# Side-chain swaps in a minibinder against a PIN family protein

The target is a putative toxin-antitoxin system toxin component of the PIN family, from the Parcubacteria group.

Target sequence: MIKVVLDTNVFISALFWKGAPYEILKKVLEGAILNSISPQILKEIKEKLLYKFKLPPEKVREFLEIIIFNSQIVYPKKKLNVVKKDPSDNKVIECVLEAGASFVISGDKHLLEIKEYKGIKIITPNKFLSQNLARS

Starting binder sequence: MTVAEQLANGNEEGLDRVAEAFEAFLANGKKDLEEIAKKYFDPDDPDEAEVYEYMLKAIKYLFLN

Folding the sequences together gives this model.
């Protein structure tokens, strides 16, 4: 089973658009991919949906519950400074290391510039889908 | 990069454009959805038409029930 960490914007895009983020999230919900997530990533999703996108709190809670029920929750113990240009992205690296996952799936420029960290590949949703999942 | 490609990769710019459309709809008292959405996504542009249609569905689901 492929083990991944989705960044915040991948979750959010999956809510608004039926593209690669949506297809990957669907595979997570089906149990075909194991997603790991941390409280820090959950908080970022919550705050963006509430304050940037102005979604009703009930819709935000519903989406977070779906993520929580279908993801492995991990609790990173080690703070990292791998992403210097955008320190907020370090929570994704902290999560994937704690989870022992193989992929970070992100559209974030600063994360993607790393390409690989300690054997963990950092790739876009489209590239992950085309390389690691069969097309239907 | 088209807005569909931006959303397909979780790109911040594509998501910002969605957020702007949501803000504009709310600021308009949750009225004139299609007119507001056309300001952000062009239903006559092949690269944006599908995003436009999904935005109508998303706004209805999230804000109008």

All structures and effects on binding described here come from computation, not from experiment.

1. The swap Y61F leaves predicted binding unchanged. In helix 4 of the binder, Tyr61 rests against target Lys59, whereas Phe61 only grazes it. Neither the hydroxyl nor this contact appears to matter much, and the starting design remains the parent sequence.

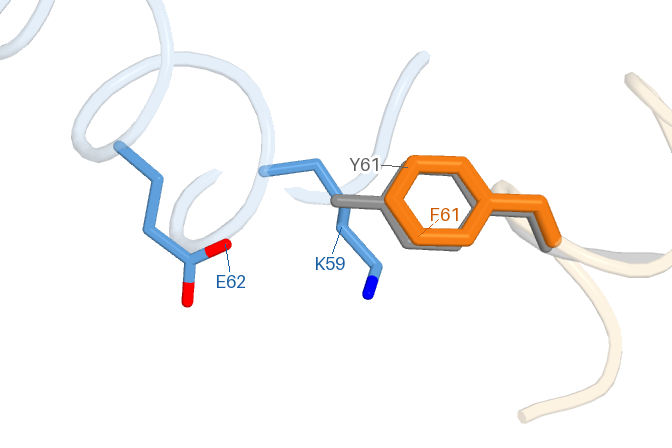
Y61F beside target Lys59 and Glu62, with the old side chain in gray, the new one in orange and target residues in blue. Here and below, any dashes link polar atoms that lie close in one sampled model; a bond that most other predictions lack is treated as absent in the text.

2. With L7W, predicted affinity falls sharply. Leu7, in binder helix 1, hydrogen-bonds through its backbone to target Ser13 and lays its side chain against target Trp17. Trp7 hardly reaches either, and binder Met55 loses contact with target Phe16. The indole probably fits poorly in the space that leucine occupies.

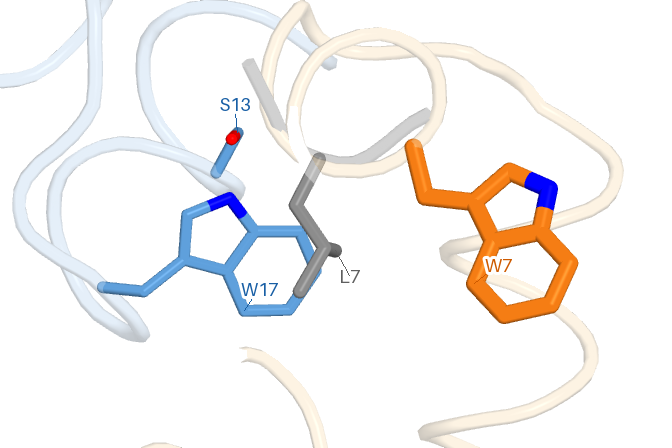
L7W with target Ser13 and Trp17.

3. The L7F variant comes out behind in the prediction. Phe7 keeps both the backbone bond to target Ser13 and the contact with Trp17, but binder Met55 again separates from target Phe16. A ring here may shift the neighboring packing, with phenylalanine less disruptive than tryptophan.

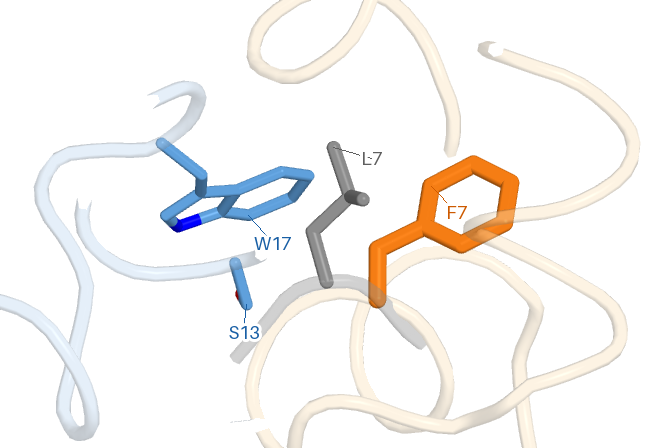
L7F with target Ser13 and Trp17.

4. Predicted affinity holds steady with N9Y. Binder Asn9 forms a backbone-to-backbone hydrogen bond with target Gly107, touches Pro125 and hydrogen-bonds to Asn126. Tyr9 preserves the Gly107 bond and lies against target Thr124 and Asn126, apparently an even exchange. The swap is not kept.

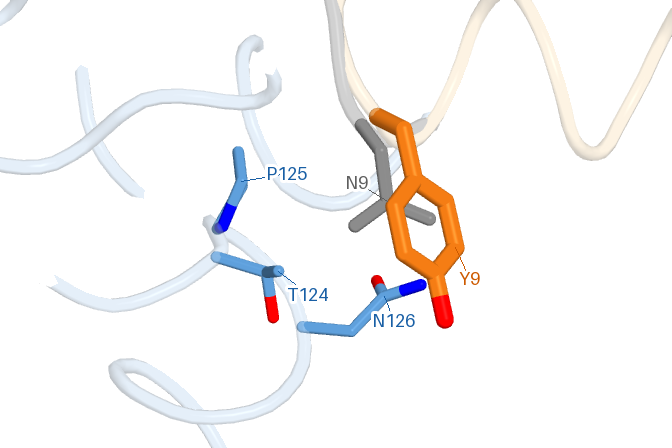
N9Y near target Thr124, Pro125 and Asn126.

5. L15D is expected to reduce affinity greatly. In binder helix 2, Leu15 nestles among target Asn9, Ile12, Ser13 and Phe53. The aspartate variant cannot be placed reliably on the target, so its contacts are unknown. A likely cause is the cost of burying a charge against a partly hydrophobic surface.

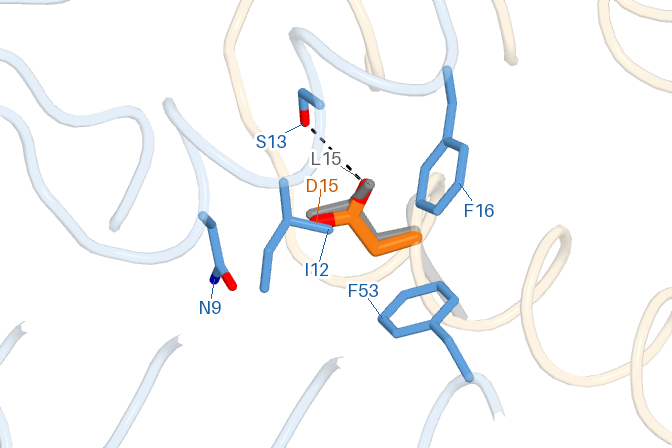
L15D with target Asn9, Ile12, Ser13, Phe16 and Phe53.

6. N9S makes no appreciable difference to predicted binding. Binder Ser9 gives up the contacts with target Pro125 and Asn126 and retains only the backbone bond to Gly107. Together with the tyrosine result, this suggests that the main chain matters more here than the side chain. The parent sequence keeps Asn9.

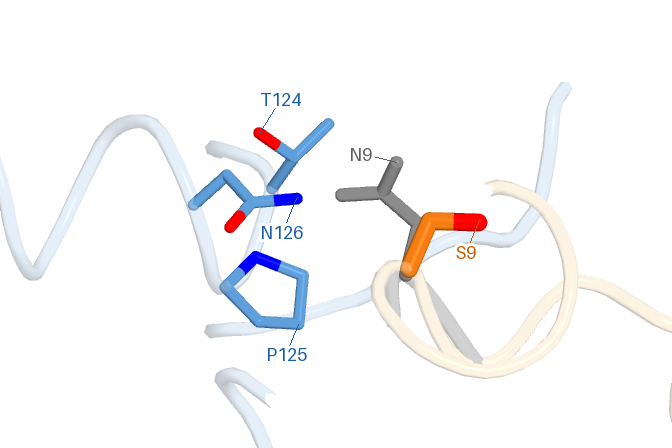
N9S near target Thr124, Pro125 and Asn126.

7. With A8D, predicted affinity rises sharply. Binder Ala8 only skims target Trp17, Ala20, Pro21, Pro125 and Asn126. Asp8 forms hydrogen bonds to Trp17 and to the backbone of Ala20. Its short carboxylate probably satisfies donors that a methyl group leaves without a partner. This variant becomes the parent sequence.

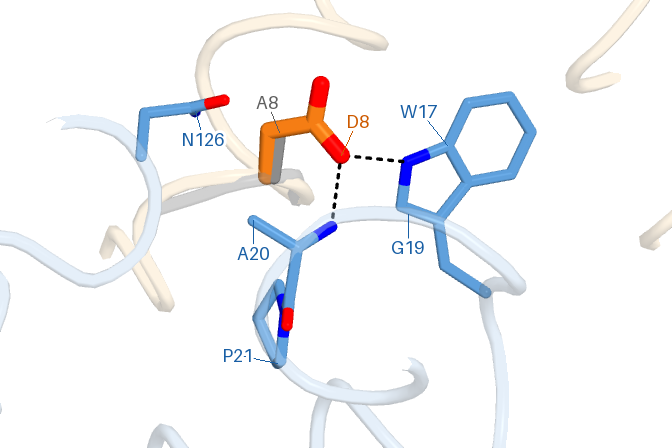
A8D among target Trp17, Gly19, Ala20, Pro21 and Asn126.

8. The D8F variant falls far behind the new parent sequence in the prediction. Phe8 trades the aspartate's hydrogen bonds for packing against target Phe16 and Trp17. Binder Asn9 and Gly10 pick up contacts, but Leu7 loses its hold on target Ser13 and Trp17, and binder Asn9 loses its bond to target Gly107. The ring seems to push this whole segment out of place.

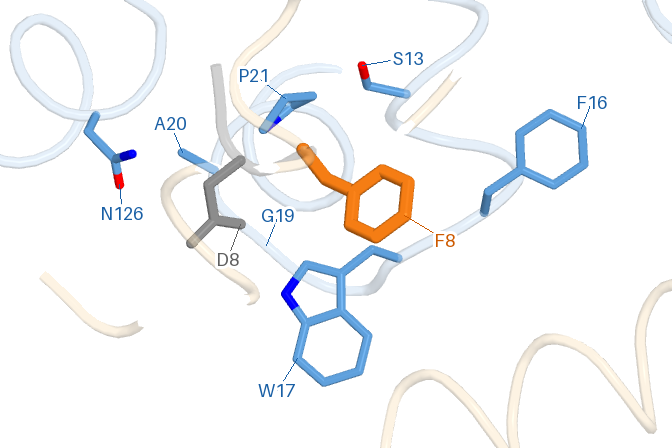
D8F with target Ser13, Phe16, Trp17, Ala20 and nearby residues.

9. Predicted binding is greatly reduced by L7E. Glu7 lacks leucine's backbone bond to target Ser13 and makes only glancing contact with Trp17 and Pro21. Binder Ala4, Asp8 and Glu50 also lose their interactions with target Trp17. A charged side chain is probably a poor substitute for leucine against the indole, and the disturbance appears to spread around it.

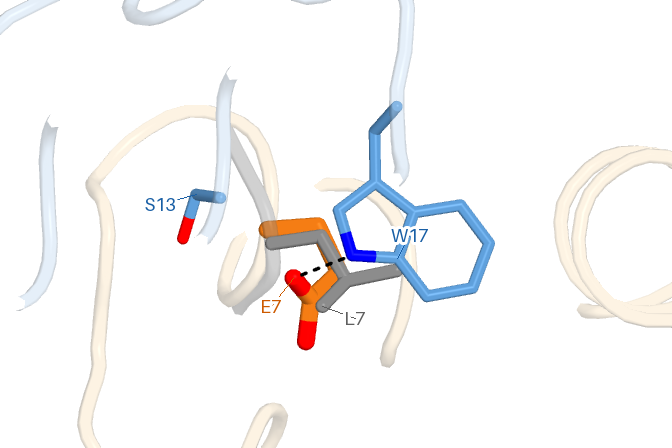
L7E with target Ser13 and Trp17.

10. E50Q comes out level with the parent sequence in the prediction. In binder helix 4, glutamate and glutamine both lean on target Trp17, which suggests that the charge is dispensable. An added contact between binder Asp8 and that tryptophan brings no evident benefit, and Glu50 stays.

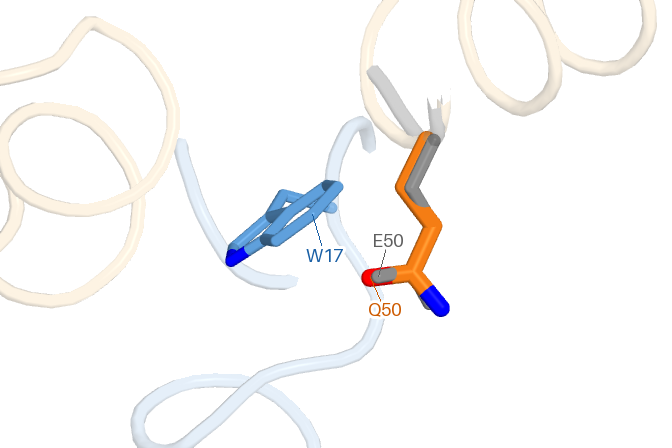
E50Q beside target Trp17.

11. L62F is expected to enhance affinity. Like the leucine it replaces in helix 4, Phe62 sits against target Phe16, Leu55 and Lys59, and its larger ring may fill this mostly nonpolar patch more completely. Binder Tyr61 also gains a hydrogen bond to target Lys59, and binder Asp8 settles against target Trp17. The swap joins A8D in the parent sequence.

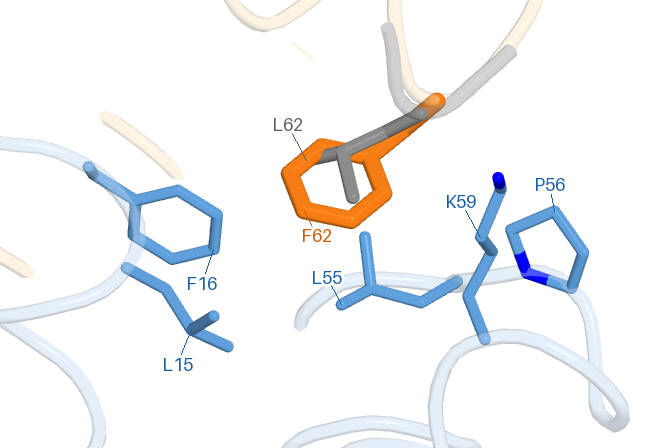
L62F with target Leu15, Phe16, Leu55, Pro56 and Lys59.

12. Combining L7W, L15I, Y61E and F63E lowers predicted affinity steeply. Trp7 this time keeps the backbone bond to target Ser13 and contacts Ser13, Phe16 and Trp17, while binder Ile15 loses target Ile12. Glu61 gives up the tyrosine's hydrogen bond and packing with target Lys59. Glu63 merely brushes target Pro56, where Phe63 lay against Lys54 and Leu55. Lost nonpolar packing plausibly outweighs the contacts gained elsewhere. L7W is unfavorable on its own in variant 2, but the loss here cannot be assigned to any one swap.

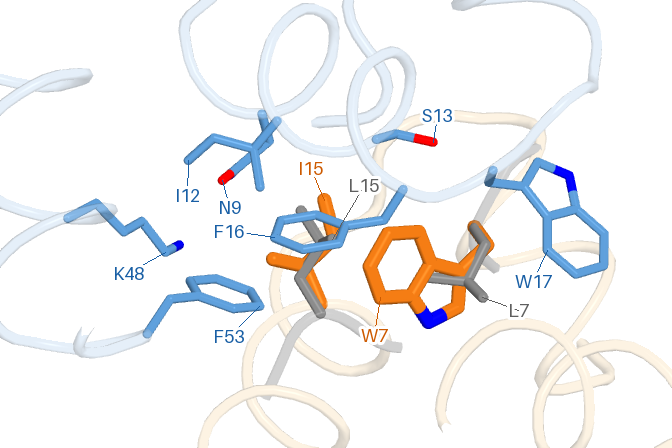
L15I and L7W with target Asn9, Ile12, Ser13, Phe16, Trp17, Lys48 and Phe53.

13. Predicted binding is unchanged by E23Q. In the parent sequence, Glu23 of helix 2 makes only marginal contact with target Lys54. Gln23 rests on that lysine and hydrogen-bonds to the backbone of target Lys52. Losses elsewhere may cancel these gains: binder Glu12 lets go of target Asn9 and Lys48, and binder Met55 leaves target Phe16. The swap is not carried forward.

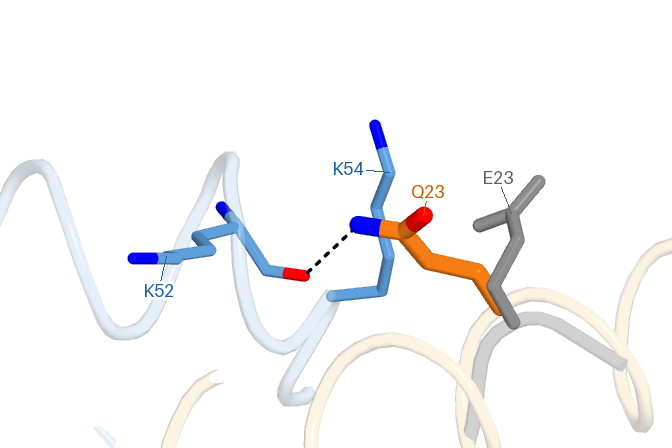
E23Q beside target Lys52 and Lys54.

14. Combining N9E, Y54Q, M55V and A58L improves predicted binding. Glu9 keeps the backbone bond to target Gly107 and shifts from Pro125 to Asn126, hydrogen-bonding to both its side chain and its backbone. Where Tyr54 lay against target Trp17 and Lys18, Gln54 retains Trp17 and bonds to the backbone of Phe16. Val55 drops the methionine's contact with target Phe16, but Leu58 now covers that residue, which Ala58 scarcely reached. Elsewhere, binder Asp8 loses target Trp17, and binder Glu12 loses its bond to target Asn9. This variant alone cannot apportion the gain, and all four swaps enter the parent sequence.

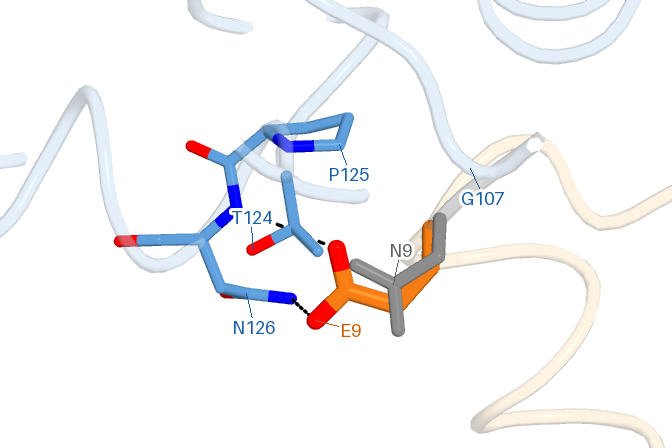
N9E with target Gly107, Thr124, Pro125 and Asn126.

15. G10F causes a large drop in predicted affinity. Gly10 lies in a binder loop, just within reach of target Asn9, Ser13, Pro21 and Gly107. Phe10 finds no stable partner, while binder Ala4 loses target Trp17, Asp8 loses target Gly19, and Glu9 loses its bond to the backbone of target Asn126. The loop may need glycine's small size or its unusual backbone freedom.

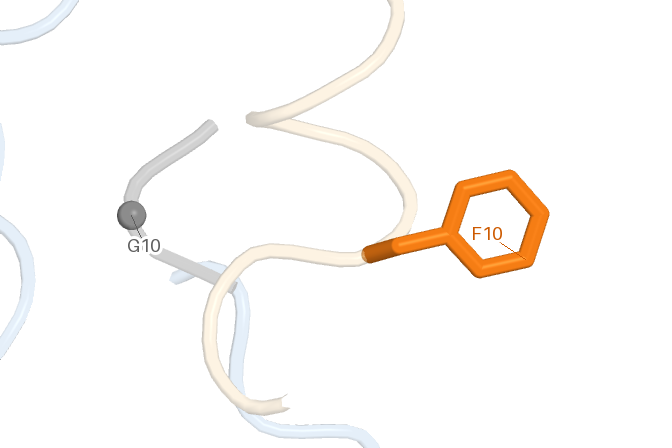
G10F, with the old binder laid onto the new pose and no target residue close enough to be drawn.

16. The L58F variant comes out far behind in the prediction. Phe58 keeps leucine's contact with target Phe16 and extends to target Leu15. However, binder Gln54 and Glu9 lose their hydrogen bonds to the backbones of target Phe16 and Asn126, respectively. The rigid ring may prop the surfaces apart, costing more than its extra contact provides.

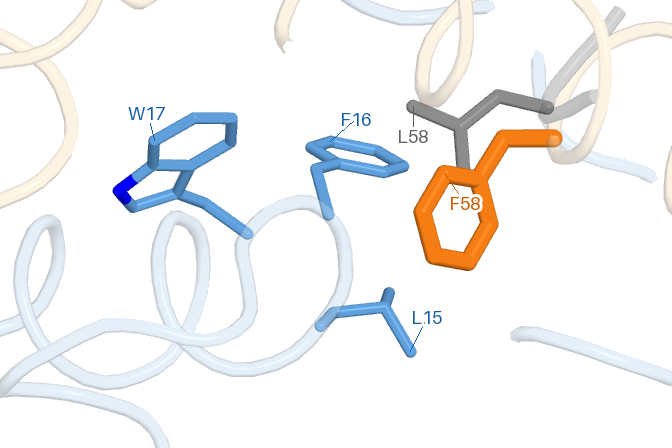
L58F with target Leu15, Phe16 and Trp17.

17. E9N, which restores the starting residue, leaves predicted affinity about the same. Binder Asn9 still hydrogen-bonds to target Gly107 and Asn126, though it lacks glutamate's additional contacts with the latter. The gain in variant 14 therefore probably comes from among the helix 4 swaps. Glu9 remains in the parent sequence.

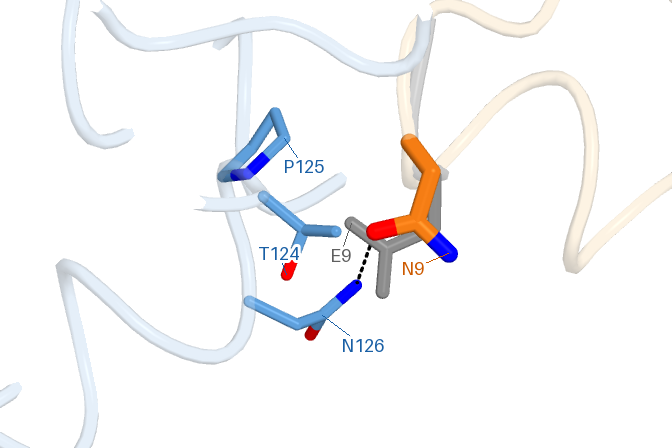
E9N near target Thr124, Pro125 and Asn126.

18. With L7N, predicted binding is reduced. Asn7 retains the backbone bond to target Ser13 and still touches Trp17, but the surrounding contacts rearrange. Binder Ala4 and Glu50 leave target Trp17 as Val18 and Val55 meet it, and binder Leu15 shifts from target Ser13 to Phe16. These exchanges do not clearly explain the loss, although a polar amide probably covers the indole less well than leucine.

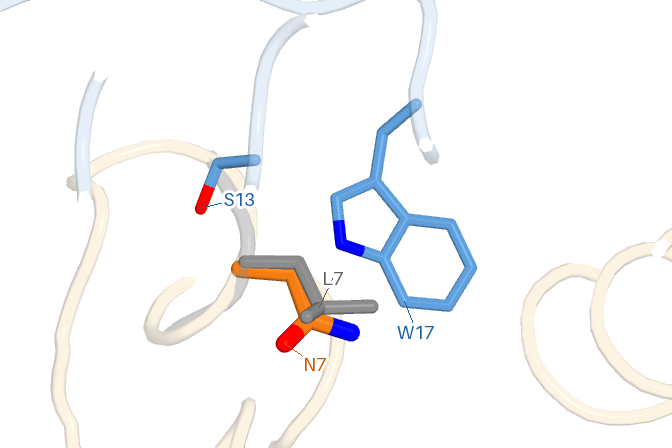
L7N with target Ser13 and Trp17.

The best design overall is variant 14, which carries A8D, N9E, Y54Q, M55V, A58L and L62F. Its predicted binding is greatly improved over the start, and its interface is modelled with confidence.

Final binder sequence: MTVAEQLDEGNEEGLDRVAEAFEAFLANGKKDLEEIAKKYFDPDDPDEAEVYEQVLKLIKYFFLN

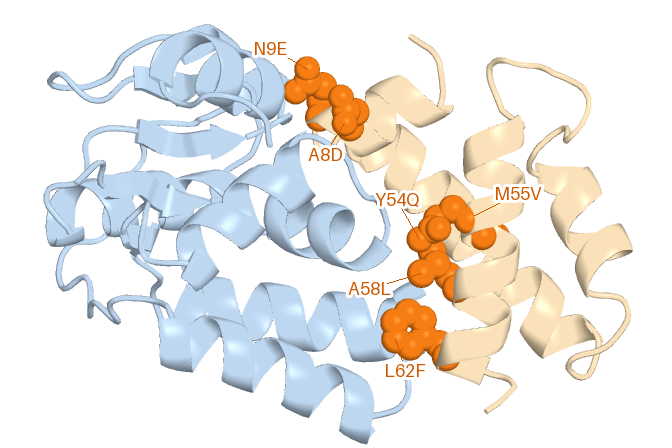
The whole final complex, with the target in pale blue, the binder in pale orange and the side chains that differ from the start as orange spheres.

The predictions favor a binder that covers the target's hydrophobic surface around Phe16, Trp17, Phe53 and Leu55 with nonpolar side chains of matched size. Leucine is preferred at binder position 7, against target Trp17, and at position 15, against target Ile12 and its neighbors. Beside target Phe16, size preferences depend on location: phenylalanine beats leucine at binder position 62, while leucine far outperforms phenylalanine at 58. Binder Phe22 and Phe63 extend this packing, although neither is tested alone.

Among polar residues, the clearest predicted gain comes from aspartate at binder position 8, which bonds to the backbone of target Ala20. Binder Gln54 reaches the backbone of target Phe16, but is supported only as part of a group with Val55 and Leu58. Binder Glu12 and Asp16 form salt bridges with target Lys52, though their contribution is untested. Binder position 9 accepts varied side chains, all of which keep the backbone bond to target Gly107, and positions 23, 50 and 61 tolerate conservative swaps. The predictions disfavor aromatic or polar replacements for binder Leu7, a negative charge at position 15, and bulky rings at positions 8, 10 and 58.